# Side-chain mutations in a minibinder against a DUF934 protein

The starting design is a 63-residue, three-helix minibinder that lays its first and third helices against a DUF934 domain-containing protein from a Gammaproteobacteria bacterium.

Target sequence: MKPSFNASGASAWSHSKHKSMAKLLSADGIVAEDRTWVDADAPSPVAGPAIYPLAYWLAHRDVLPADSGVWLDVDAEPAEFAEVIPTLALIAIRFDAFTDGRGLSLAVLLRSRFGFRGELRAAGSVHEDLVHYMHRCGFDSYLMRDDSDLAIARRALEVERTTYQGSVITPEPAYRRVARS

Starting binder: MTPSEKRQVGAIEFLNIMSELIKKYGFIGLPPEEQRKILEKRLKKIKDPHAREMVEAYIYNLR

Every structure and binding outcome here is predicted in silico, not measured.

On binder helix 1, R7 hydrogen-bonds to target S105 and the backbone of V74 and A76, and forms a salt bridge with E77. Binder A11 sits against target G101, while L15 and M18 meet target Y133. On helix 3, E53 pairs with target R113, M54 and A57 cover target V108, and Y58, N61 and the following loop residue L62 gather around target R136.

## Trial 1: Y60→F

Y60, late in binder helix 3, only grazes target R180, and this mutation removes its hydroxyl. The variant's predicted affinity sinks below that of the parent, meaning the best design so far. The model finds no reliable placement for it, and so faint an original contact does not explain the loss.

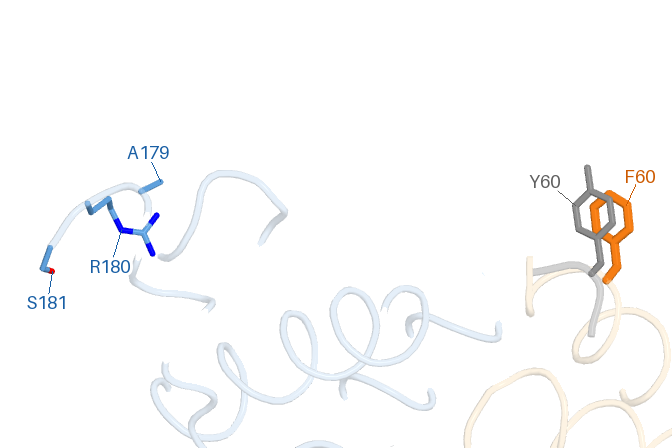
Y60→F near target A179, R180 and S181, with the old side chain gray, the new one orange and target residues blue. The close-ups each come from a single predicted structure, whose polar contacts are dashed; the text follows the consensus of the predictions, so the two can differ.

## Trial 2: R63→Y

The binder's last residue, R63, brushes target Y164. With tyrosine in its place, predicted binding drops. No trustworthy pose emerges, so it is unclear whether the lost charge or the added ring is responsible.

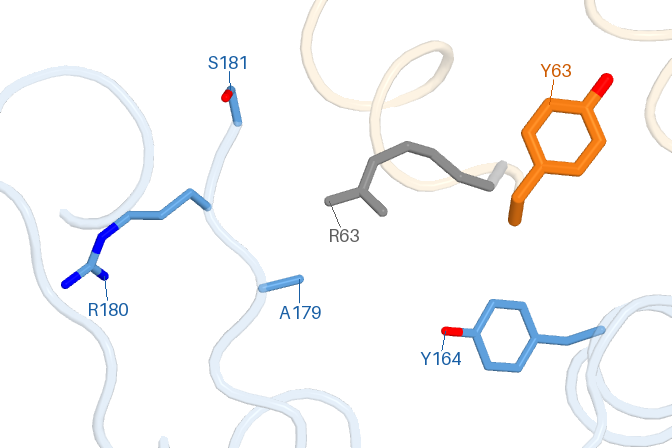
R63→Y laid onto the parent's pose, with target Y164, A179, R180 and S181.

## Trial 3: R7→Q

Glutamine replaces the helix 1 arginine that bonds to target V74, A76, E77 and S105 and leans on L109. The variant's modelled grip loosens sharply, and its position becomes uncertain. Glutamine can still donate hydrogen bonds, but it is shorter and neutral, so it probably cannot hold together the network that arginine's guanidinium group reaches.

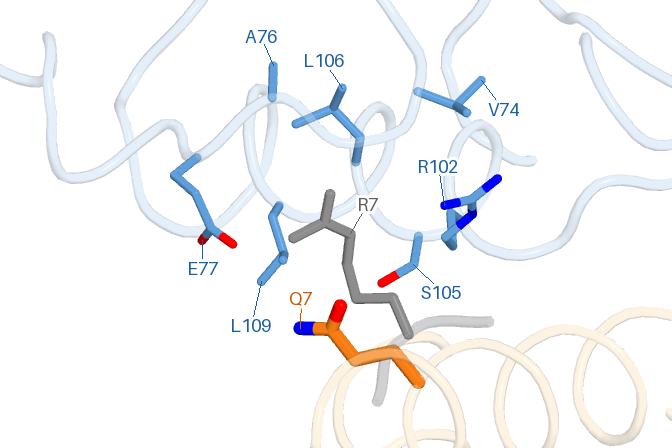
R7→Q among target V74, A76, E77, R102, S105, L106 and L109.

## Trial 4: Y58→H

Y58 on binder helix 3 rests against target R136, and here it becomes histidine. Against the parent, Y58→H loses heavily on predicted binding. There is no dependable pose to inspect, but tyrosine's electron-rich ring is a good partner for arginine, and the smaller, more polar imidazole is plausibly a poor substitute.

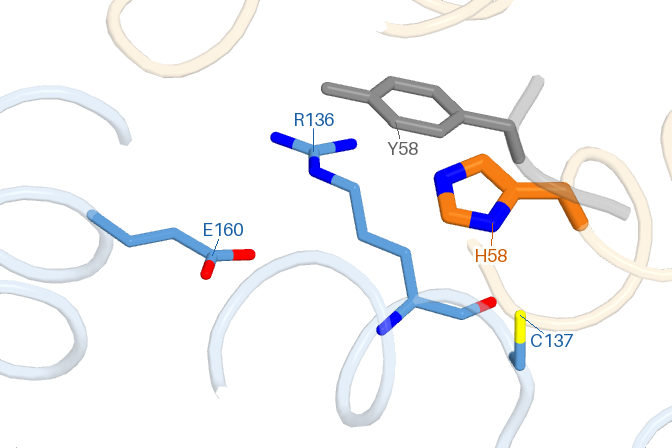
Y58→H beside target R136, C137 and E160.

## Trial 5: Y58→Q

The same tyrosine now trades its ring against target R136 for a flexible amide. Computed affinity falls below the parent's, again without a settled binding mode. The loss is milder than with histidine, which the contacts do not explain. Together, the two results suggest that this site prefers a large aromatic face.

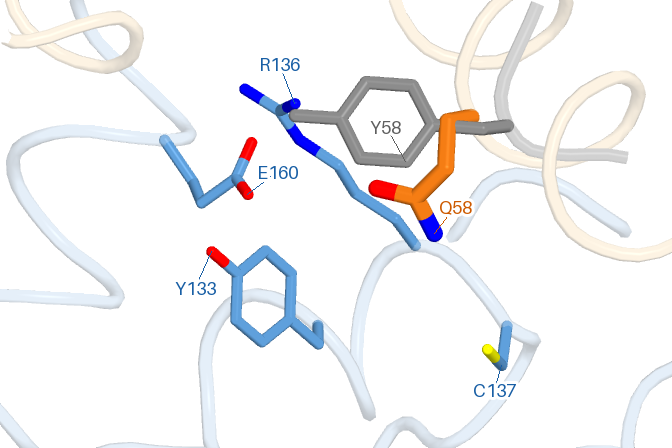
Y58→Q with target Y133, R136, C137 and E160.

## Trial 6: E53→D

E53 on binder helix 3 hydrogen-bonds to target S112 and lies along R113, forming a salt bridge with it. When the side chain is shortened by one methylene, predicted binding rises substantially, and E53→D is carried forward.

D53 keeps only the salt bridge to target R113. Aspartate has less flexibility to give up on binding, so it may make that charge pair more cheaply, although the contacts alone do not account for so large a gain.

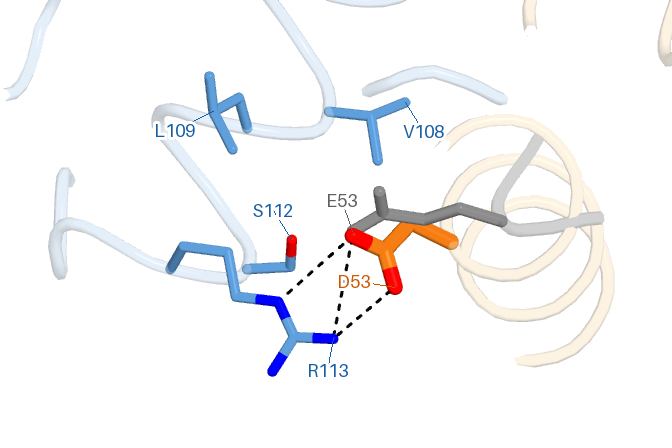
E53→D next to target V108, L109, S112 and R113.

## Trial 7: R63→Y

In the D53 parent, binder R63 has no lasting contact with the target, and tyrosine is tried there again. The predicted grip neither tightens nor loosens, so arginine stays. Y63 does settle against target S167 and T170, but contacts made by a presumably mobile chain end may be worth little.

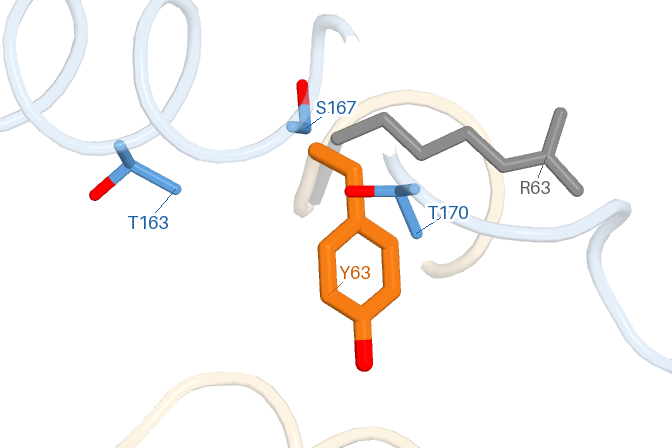
R63→Y with target T163, S167 and T170, the parent laid onto the variant's pose.

## Trial 8: L62→A

L62, just past binder helix 3, makes only glancing contact with target R136 and is trimmed to alanine. Against the parent, L62→A likely wins on predicted binding, and it is kept alongside D53.

A62 has no persistent target contact, but the binder shifts, and the backbone hydrogen bond to target R136 now comes from Y58 instead of N61. The benefit therefore looks indirect: removing bulk may let the end of the helix seat differently.

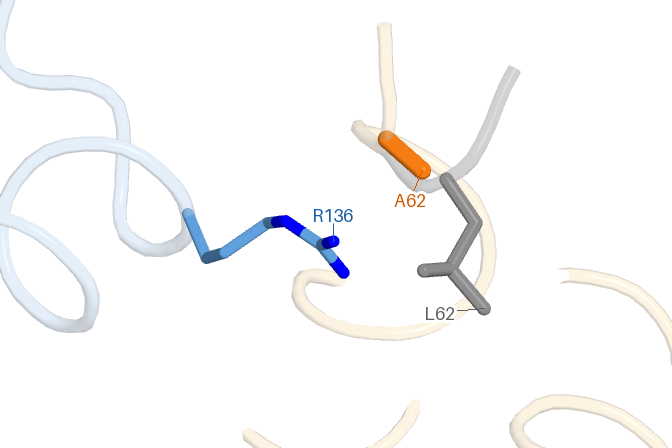
L62→A near target R136, the parent laid onto the variant's pose.

## Trial 9: Y60→F

With D53 and A62 in place, binder Y60 makes no consistent target contact, and its hydroxyl is removed again. The variant's predicted affinity rises above the parent's, so F60 joins the design.

The pose shifts once more, bringing F60 against target R180 and binder N61 against target R136. That added packing may explain the gain. The same mutation loses in trial 1, so its value apparently depends on how the rest of the binder sits.

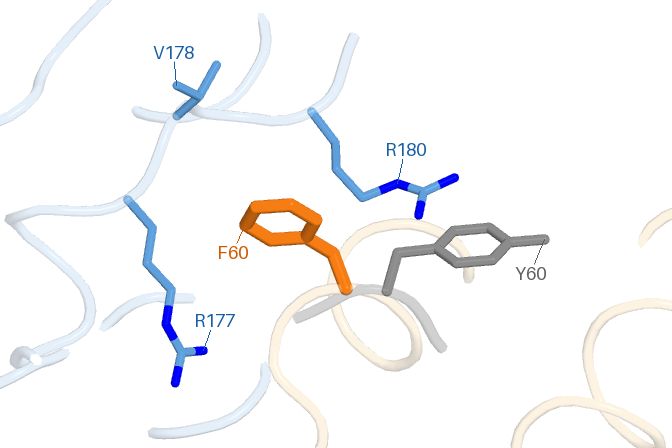
Y60→F beside target R177, V178 and R180.

## Trial 10: R63→F

Binder R63 now touches target P171 and lies close to the like charge of target R177. Given phenylalanine here, computed binding drops steeply, and the model cannot place the binder reliably. Any relief of charge repulsion seems to be outweighed, perhaps because a rigid, nonpolar ring fits poorly in this largely polar neighbourhood.

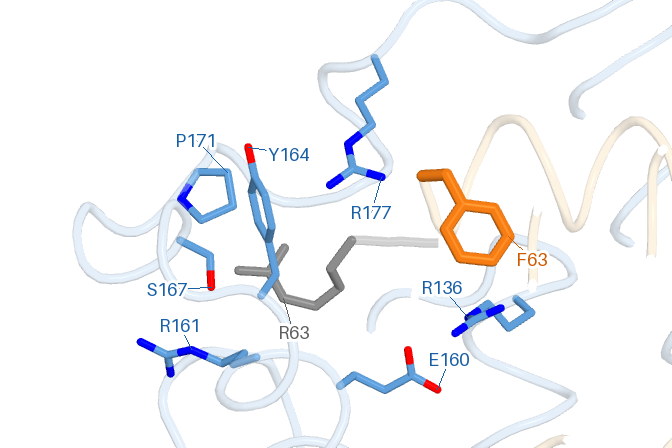
R63→F laid onto the parent's pose, with target residues including R136, Y164, P171 and R177.

## Trial 11: L15→M

L15 on binder helix 1 only skims target L104 in the current parent. With methionine there, the modelled grip is about unchanged, and leucine is retained. M15 reaches target Y133, so one hydrophobic side chain of adequate length appears to stand in for another.

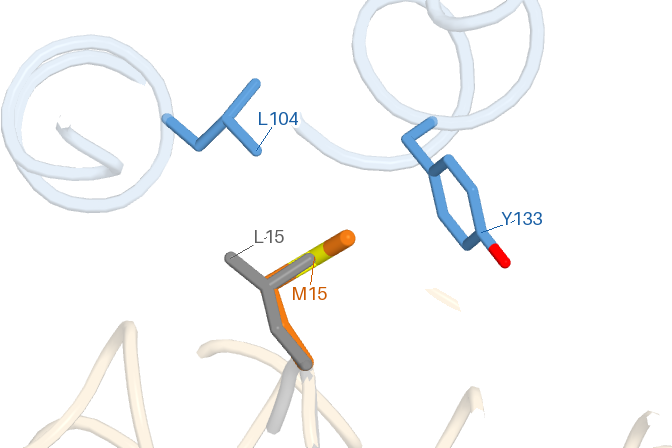
L15→M with target L104 and Y133.

## Trial 12: M54→K

M54 on binder helix 3 nestles against target L104, S105 and V108, and is replaced by lysine. Against the parent, M54→K is predicted to lose by a wide margin, with no well-defined complex. Both side chains are long and unbranched, so the likely problem is burying a charge on a mostly hydrophobic patch with no acidic partner.

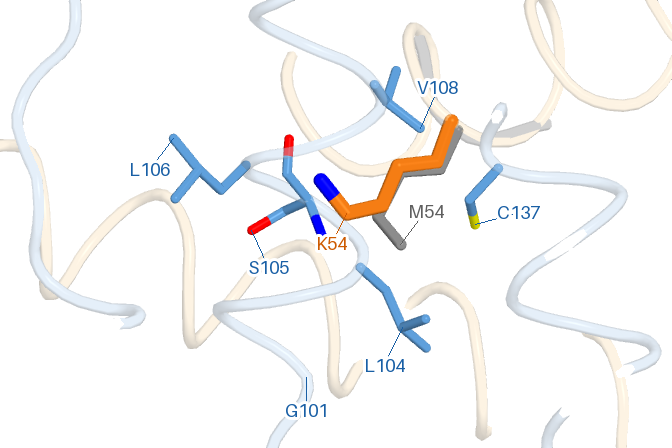
M54→K laid onto the parent's pose, with target G101, L104, S105, L106, V108 and C137.

## Trial 13: A11→E

A11 on binder helix 1 faces target G101 and here becomes glutamate. The variant's expected affinity sinks far below the parent's, and no convincing pose remains. Alanine opposite glycine lets two helices approach closely, which probably leaves room for neither a longer side chain nor the water its charge needs.

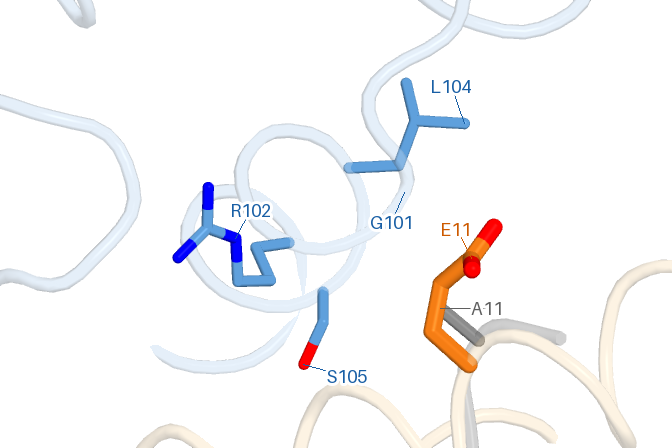
A11→E near target G101, R102, L104 and S105.

## Trial 14: R63→N

Small, neutral asparagine replaces the binder's terminal arginine, which sits by target P171 and R177. Predicted binding stays level, and the parent is kept.

N63 makes no stable target contact, while binder Q8 gains packing against target G101 and hydrogen bonds to the backbone of G101 and R102. These changes may offset each other, or may all count for little. Either way, the terminal arginine looks dispensable.

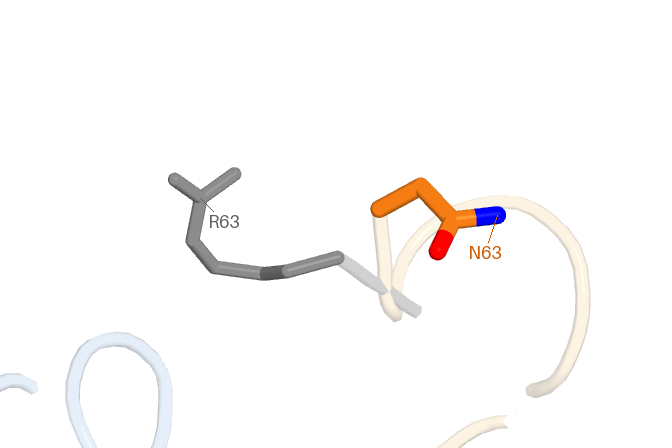
R63→N, the parent laid onto the variant's pose, with no target residue near enough to draw.

## Trial 15: L15→V

Binder L15, lightly touching target L104, becomes the shorter, β-branched valine. The predicted grip loosens greatly, and the binder has no clear placement. That light contact hardly explains such a loss. Since methionine is tolerated, the position may need reach, or a residue that favors a helix more than valine does.

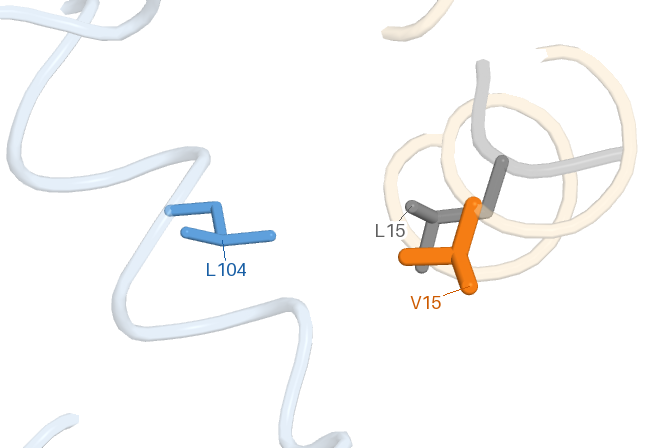
L15→V beside target L104.

## The resulting design

The best design overall is E53→D/Y60→F/L62→A, which is predicted to bind far better than the start and has a confidently modelled interface.

Final binder: MTPSEKRQVGAIEFLNIMSELIKKYGFIGLPPEEQRKILEKRLKKIKDPHARDMVEAYIFNAR

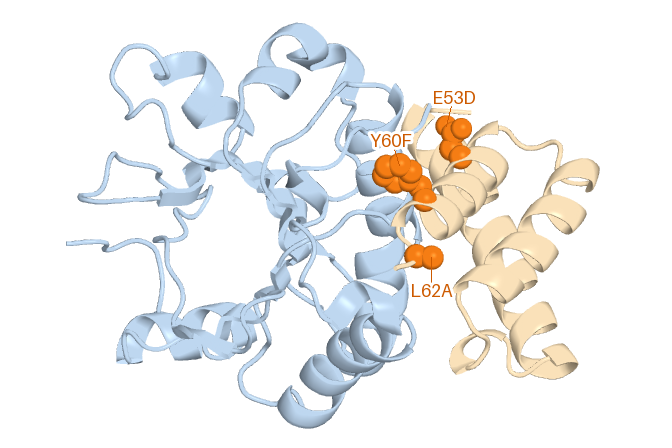
The whole final complex, with the target pale blue, the binder pale orange and the side chains of D53, F60 and A62 as orange spheres.

## What this target wants from a binder

The predictions favor two binder helices meeting the target helix that runs from G101 to R113. On binder helix 1, they favor arginine at 7, which in the final model hydrogen-bonds to the target backbone at V74, A76 and R102. Position 11 suits a small residue opposite target G101, and position 15 suits leucine or methionine.

On binder helix 3, they favor aspartate at 53 for target R113, hydrophobic methionine at 54 over target L104 and V108, and tyrosine at 58. That tyrosine ends up against target H132, Y133 and R136, with a hydrogen bond to H132. Near the binder's end, alanine at 62 helps once D53 is present, and phenylalanine at 60, meeting target R180, helps once both are.

The predictions disfavor charged replacements at binder positions 11 and 54, smaller polar residues at 7 and 58, and valine at 15. Binder position 63 accepts arginine or asparagine, while an aromatic ring there ties at best and can cost a great deal of predicted binding.